# A helical minibinder against the foldase PrsA

The binder covers a mostly helical surface of the foldase protein PrsA from the Parcubacteria group, where hydrophobic patches lie among charged and polar side chains. The binder has 86 residues, and its third helix supplies much of the contact.

Target sequence: MQKFNFMDKKIGIAVAVIAIAGLGYYYRGLFAAASVNGDFISRLSVIRELEKRSGKATLEGLVIESLILGEFRKRGVSVPSGEIDAEIKTLEERMAATGDNLDNLLARDGSTREDLRKQISIQKGVESILAEKLAVSDAELEEYIKAQKITFPKEGASESREQVRNQLRGQKFNNEASAWLESLKSNSSIKYFTWYGN

Starting binder sequence: SLEEKFKKADEKVEELVEEYGDIDNEDDKELIEFVKPGARIAYASASNSNLFFFLLYFKMQRKGLSPEKFNKLIKLFNQGLLVIIQ

Computed backbone of the complex, before any changes:
Amino acid sequence: MQKFNFMDKKIGIAVAVIAIAGLGYYYRGLFAAASVNGDFISRLSVIRELEKRSGKATLEGLVIESLILGEFRKRGVSVPSGEIDAEIKTLEERMAATGDNLDNLLARDGSTREDLRKQISIQKGVESILAEKLAVSDAELEEYIKAQKITFPKEGASESREQVRNQLRGQKFNNEASAWLESLKSNSSIKYFTWYGN
Amino acid sequence: SLEEKFKKADEKVEELVEEYGDIDNEDDKELIEFVKPGARIAYASASNSNLFFFLLYFKMQRKGLSPEKFNKLIKLFNQGLLVIIQ
Repeated sequence: MQKFNFMDKKIGIAVAVIAIAGLGYYYRGLFAAASVNGDFISRLSVIRELEKRSGKATLEGLVIESLILGEFRKRGVSVPSGEIDAEIKTLEERMAATGDNLDNLLARDGSTREDLRKQISIQKGVESILAEKLAVSDAELEEYIKAQKITFPKEGASESREQVRNQLRGQKFNNEASAWLESLKSNSSIKYFTWYGN
Repeated sequence: SLEEKFKKADEKVEELVEEYGDIDNEDDKELIEFVKPGARIAYASASNSNLFFFLLYFKMQRKGLSPEKFNKLIKLFNQGLLVIIQ
């Protein structure tokens, strides 16, 4: 019984070593990214190079996104998928009207539809948080039109005026969102465990 | 037409880049070309914001852009938007 158990342990270890070696050989494409004249370029080397070039900025983006989504959870903010779908449909229609294609523009932008959906969700969620600060009064609008020397066509002046209001609301959003993000960062406990140069 | 307005907006943005950009500052030129497709998406937005702040913010963040350069580029593309509205 003990001799059999000792032999079983040695056999079990040998089988485990062979299986580990076999898995390493079978999955070598996960570890080696390419071969140049028989010299291997490791996948780790590719990942390290990407991290060296973009790691700091990527990490900061993820930190900011985590702060925003955390604030959404705290406030119970949720953007219905139907609103996101409607926005994308409107974008596609407007792009088609100008001879553009949304998927082509996303590809040139380096983005996916999933990325766009996330950004629309964040934009609308923060707009709902800041809604009271984003209001544009008729007085504000008139001062803006005068300051920017904006002129309107005789036809569709009311629609053009509302487009200018929306543009001014967008400028208010840019200012308020910047201040809001700085406040989120200042009021948060952010601890970094990885060090990046530059 | 709308296509002509987009062309005028692109021309205005390029003109302002020439005025504000240092000729020797290739990073600013690269950033402008990098964000132009996203700016077109923002112009087409039906939301109350004609500019997707976070769409551009995260793209520029990935490039390591300072808050000051981000604000300058946002103002630049707002000028392009005014050309489209007029």

Every structure and binding outcome here comes from computation, not experiment. Each round makes one or two substitutions in the best design so far and is compared with that design.

## Helix 3 and neighbouring helix 2

Round 1. What happens when helix 3 receives Ser49→Gln and Gln61→Val?

Prediction: The pair ranks better and is carried forward. Ser49 only grazes target Gly170, whereas Gln49 rests against it. Gln61 skims target Ala57, Glu60 and Gly61, while Val61 settles against target Glu60 and Ile64. Closer packing may explain the gain, but neither substitution can take the credit alone.

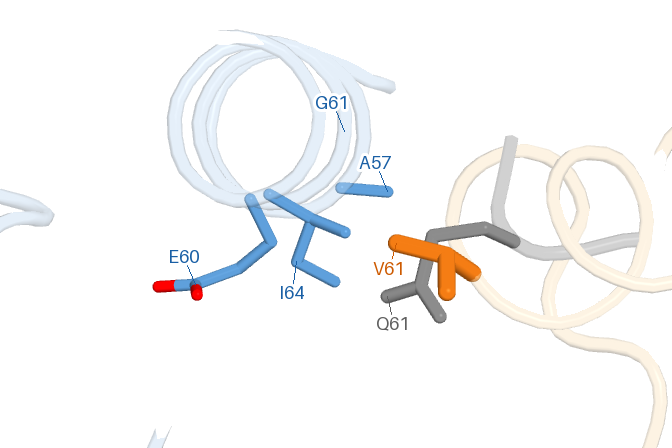
Gln61→Val, with the old side chain in gray, the new one in orange, and target Ala57, Glu60, Gly61 and Ile64 in blue. These views use one predicted model apiece and draw its polar contacts as dashes; some don't hold up in repeat predictions, and the text doesn't count them.

Round 2. How does the charge reversal Lys59→Glu in helix 3 fare?

Prediction: It underperforms in silico, so Lys59 stays. The lysine forms a salt bridge with target Asp109, while glutamate finds no lasting partner, and binder Tyr57 also loses contact with target Ile64. This acidic spot probably prefers a positive neighbour.

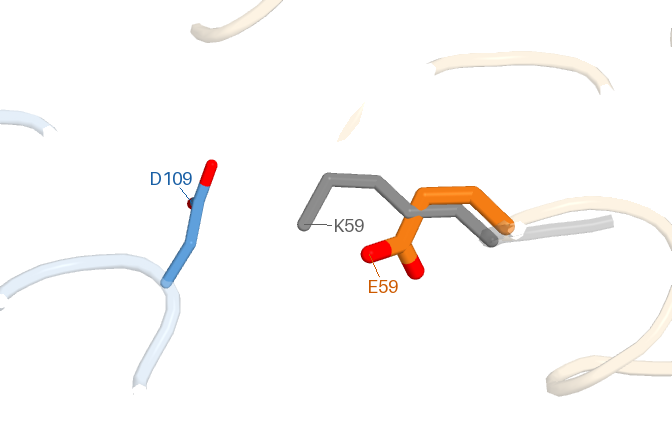
Lys59→Glu beside target Asp109.

Round 3. What does Arg40→Lys do in helix 2?

Prediction: The swap is predicted to be neutral and is not kept. Arginine hardly reaches target Asp100, whereas lysine forms a salt bridge with it, and binder Phe6 gains contact with target Thr98. The new bridge may only repay the cost of drawing its charges out of water.

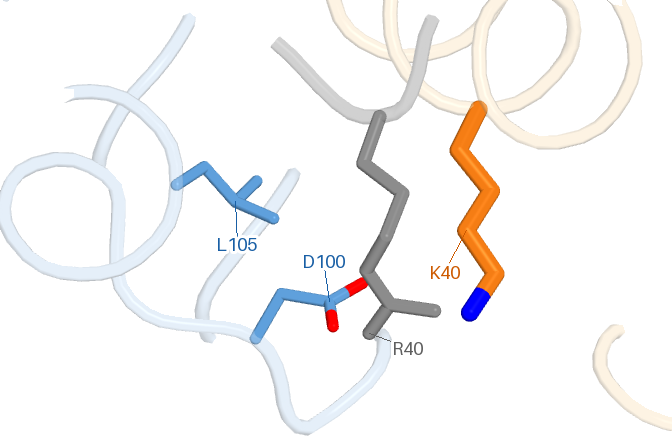
Arg40→Lys with target Asp100 and Leu105.

Round 4. What follows from Leu55→Pro, midway along helix 3?

Prediction: A large predicted loss leaves Leu55 in place. Both side chains touch target Gln119, but their neighbours shift: binder Leu51 loses target Gln119 and binder Phe53 loses target Leu181, although binder Phe54 gains target Ile68. Proline cannot donate a backbone hydrogen bond and probably distorts the helix.

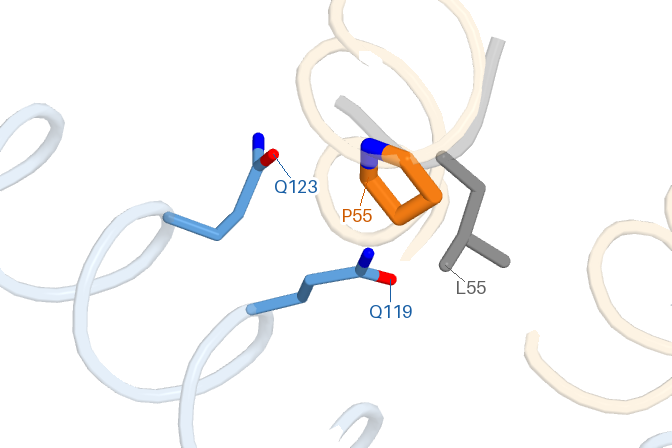
Leu55→Pro near target Gln119 and Gln123.

Round 5. How do Lys8→Arg in helix 1 and Ile41→Glu in helix 2 fare together?

Prediction: They rank far worse and are dropped. Lys8 has no stable contact with the target, while Ile41 lies against target Met95. The variant cannot be placed reliably, so its contacts are unknown. A charge in a hydrophobic patch is the likelier cause, though the two substitutions are not tested apart.

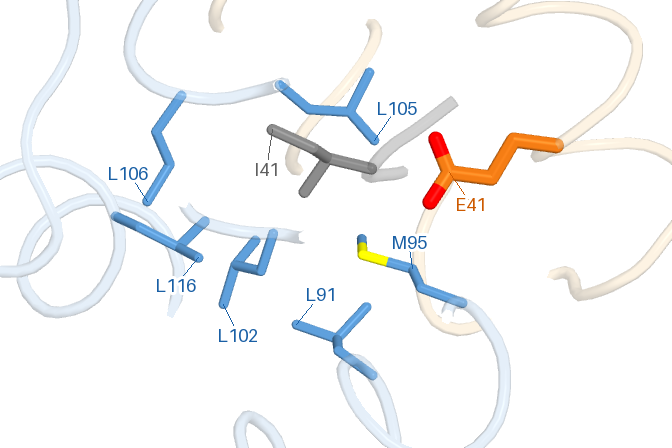
Ile41→Glu, overlaid on the earlier design's pose, among target Leu91, Met95, Leu105 and Leu106.

## The first turns of helix 3

Round 6. What is the effect of Leu51→Arg?

Prediction: It is predicted to be strongly deleterious, and Leu51 remains. Leucine nestles against target Gln119, Ile120 and Gln123. Arginine keeps only the last of these and forms salt bridges with target Glu87 and Glu127, but comes close to the positive target Lys124. Lost hydrophobic packing and charge repulsion plausibly outweigh the bridges.

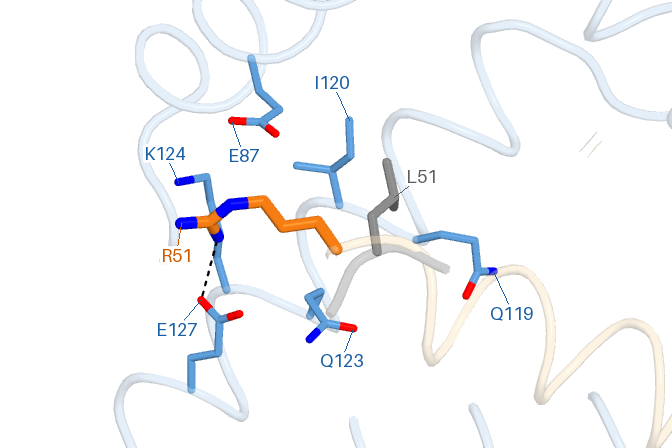
Leu51→Arg amid target Glu87, Gln119, Ile120, Gln123, Lys124 and Glu127.

Round 7. What comes of placing an aromatic ring here with Gln49→Tyr?

Prediction: The ranking hardly moves, so Gln49 stays. Glutamine contacts target Gly170, while tyrosine leans on target Asn166 and Gln167, and binder Ile85 picks up target Val164. One set of surface contacts seems to be worth about as much as the other.

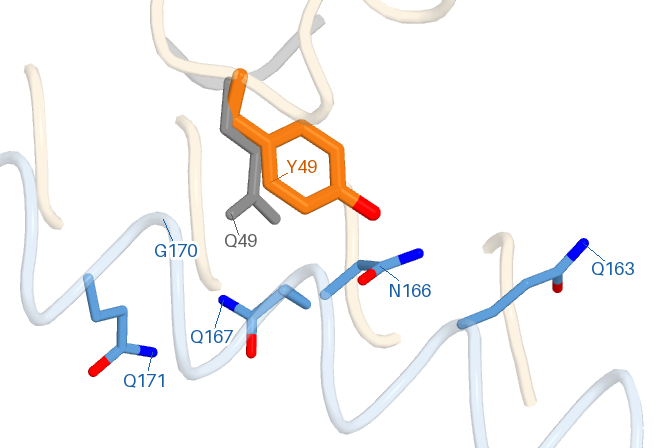
Gln49→Tyr with target Asn166, Gln167 and Gly170.

Round 8. How does the design respond to Asn48→Leu?

Prediction: The variant outperforms in silico and becomes the best design so far. Asparagine has no consistent partner, but leucine meets target Glu87, Leu91 and Arg94. The backbone of binder Ile41 also gains a hydrogen bond to target Arg94. A nonpolar side chain probably suits both the target's leucine and the carbon stems of its charged neighbours.

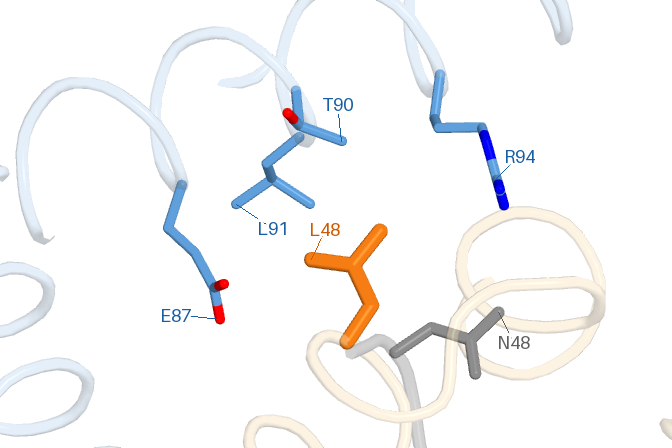
Asn48→Leu facing target Glu87, Thr90, Leu91 and Arg94.

## The contact faces of helices 2, 3 and 4

Round 9. What does Leu81→Glu do in helix 4?

Prediction: It ranks far worse and is set aside. Leu81 lies along target Gln167, and the variant yields no trustworthy model of the complex. Leucine may be needed to cover that side chain or to steady the binder's own fold, but the contacts cannot settle which.

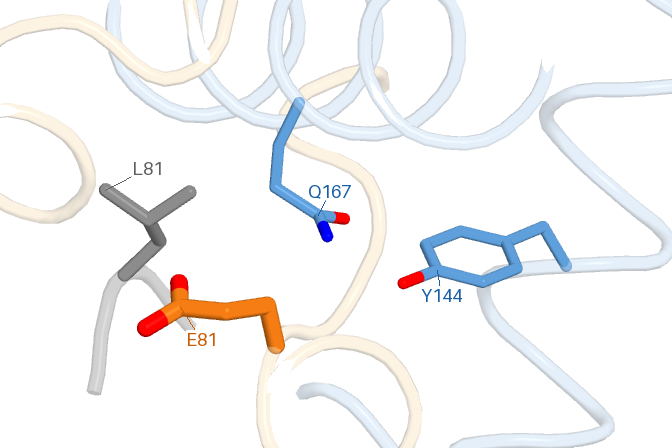
Leu81→Glu, overlaid on the earlier design's pose, near target Tyr144 and Gln167.

Round 10. What if Ile41→Lys in helix 2 is combined with Phe58→Glu in helix 3?

Prediction: The result is a large predicted loss, and neither is kept. Ile41 touches target Met95 and makes a backbone hydrogen bond to target Arg94, while Phe58 covers target Ile64, Ile68, Gln119 and Ile122. The variant's position on the target is uncertain. Burying charges in these largely nonpolar patches is probably costly, but each substitution's share is unknown.

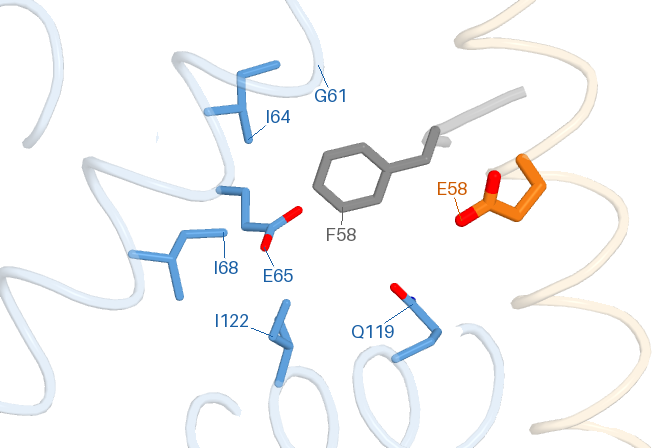
Phe58→Glu with target Ile64, Glu65, Ile68, Gln119 and Ile122.

Round 11. Where does Pro37→Leu in helix 2 leave the design?

Prediction: It is predicted to be beneficial and joins the best design so far. Proline makes no sustained contact, whereas leucine reaches target Leu105, although binder Phe53 parts from target Leu181. The gain may reflect the new hydrophobic contact, leucine's greater ease in a helix, or both.

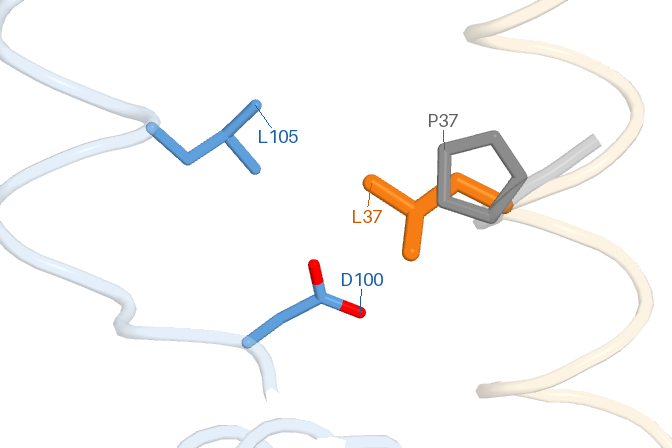
Pro37→Leu beside target Asp100 and Leu105.

Round 12. How does the smaller, polar side chain of Leu82→Ser fare in helix 4?

Prediction: It ranks about level, and Leu82 is retained. Leucine rests on target Gln167, while serine hydrogen bonds to it. Binder Gln86 also gains a hydrogen bond to that glutamine, but binder Asn78 and Leu81 lose their hold on it, so the changes may cancel.

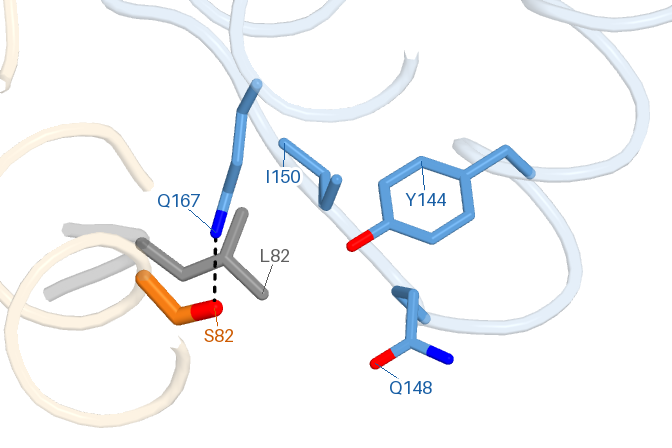
Leu82→Ser near target Tyr144, Gln148, Ile150 and Gln167.

## The ends of helix 3 and the surrounding rim

Round 13. What happens with Arg62→His, late in helix 3?

Prediction: No real change is predicted, and Arg62 stays. Arginine merely brushes target Ala57, and histidine is just as loosely placed by target Ala57, Thr58 and Gly61. Neither seems engaged enough to matter.

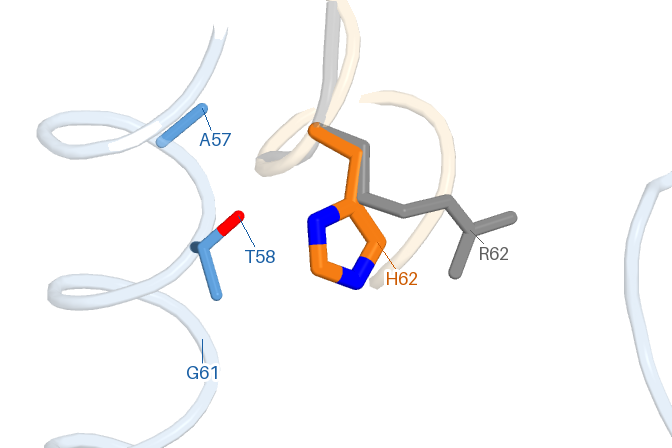
Arg62→His with target Ala57, Thr58 and Gly61.

Round 14. What do Gln49→Ser and Asn50→Met do together, early in helix 3?

Prediction: The pair is neutral in silico and is not adopted. Both residues at position 49 only skim the target in this comparison. Asn50 contacts target Gln123, Glu127 and Phe173, with a hydrogen bond to the glutamate. Methionine keeps those neighbours and adds target Arg169 but gives up the bond, perhaps an even trade.

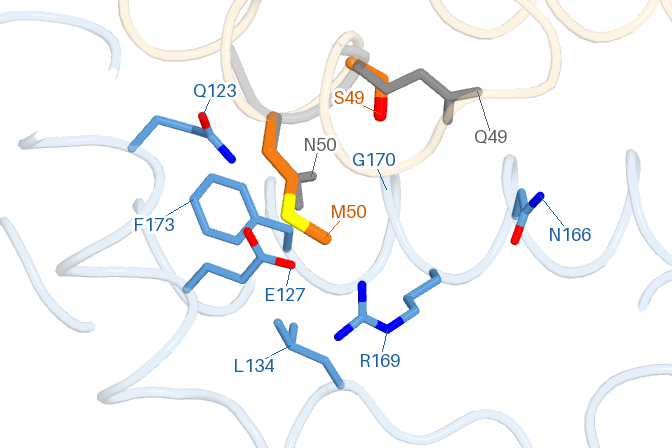
Gln49→Ser and Asn50→Met among target Gln123, Glu127, Arg169, Gly170 and Phe173.

Round 15. What is the result of Phe70→Ser in helix 4?

Prediction: The variant ranks much the same, so Phe70 remains. The ring lightly touches target Ser178, and serine has no regular contact. Elsewhere, binder Phe52 gains target Leu91 as binder Phe54 loses target Leu181. Position 70 appears to add little to the interface.

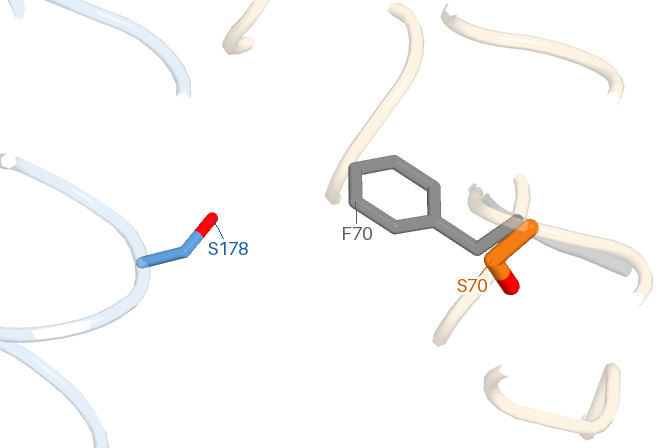
Phe70→Ser beside target Ser178.

Round 16. How do Ala44→Gly, in the loop before helix 3, and Ala46→Pro, at its start, fare?

Prediction: They bring neither a predicted gain nor a loss, and both alanines stay. Ala44 sits against target Gln163, while glycine only grazes target Arg94. Ala46 and Pro46 both contact target Asn166. Proline is probably tolerated because a helix's first turn needs no backbone hydrogen bond donor from it.

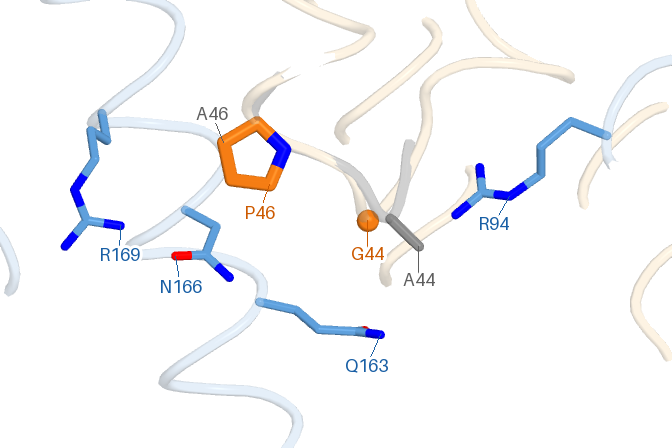
Ala44→Gly and Ala46→Pro with target Arg94, Gln163, Asn166 and Arg169.

Round 17. What does Phe6→Asn do in helix 1?

Prediction: It is predicted to be neutral and is not carried forward. Phenylalanine leans on target Thr98, a contact that asparagine lacks. Binder Arg40 and Ile41 meet that threonine instead, and Arg40 forms a salt bridge with target Asp100, which may compensate.

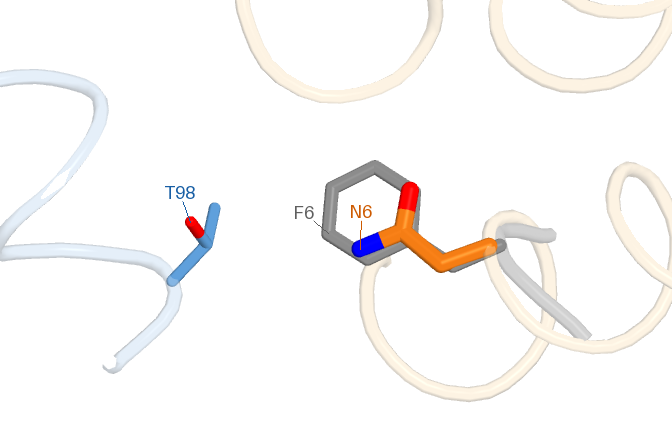
Phe6→Asn near target Thr98.

## The whole interface

The best design overall is the one from round 11, which ranks far better than the start and has a confidently predicted interface. It carries Pro37→Leu, Asn48→Leu, Ser49→Gln and Gln61→Val.

Final binder sequence: SLEEKFKKADEKVEELVEEYGDIDNEDDKELIEFVKLGARIAYASASLQNLFFFLLYFKMVRKGLSPEKFNKLIKLFNQGLLVIIQ

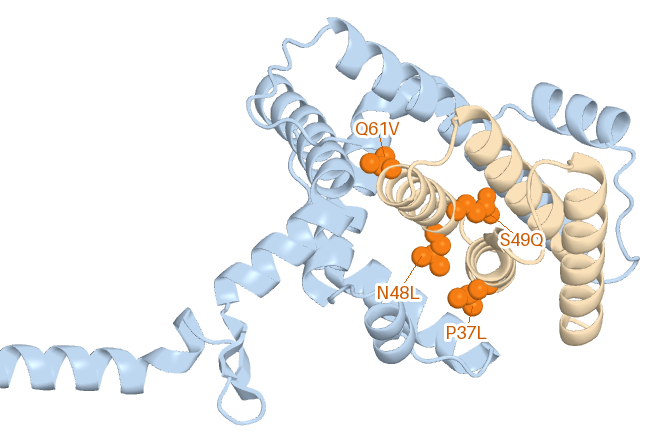
The final complex, with the target in pale blue, the binder in pale orange, and side chains that differ from the start as orange spheres.

The predictions favor an unbroken helix 3 with a hydrophobic face. Binder Leu48 covers target Leu91, and binder Leu51 covers target Ile120. The binder's aromatic Phe53, Phe54, Tyr57 and Phe58 spread across target Ile64, Ile122, Val126, Phe173 and Leu181, with binder Val61 alongside, although none of these five is varied alone. On the flanks, the predictions favor nonpolar side chains at binder positions 37, 81 and probably 41, and lysine at 59 opposite target Asp109.

Binder positions 6, 40, 49, 62, 70 and 82 tolerate the replacements tried, as do 44, 46 and 50 in paired substitutions, and an added salt bridge or hydrogen bond does not guarantee a better ranking. The favored designs avoid charges at the hydrophobic contacts, an acid facing target Asp109, and proline in the middle of helix 3.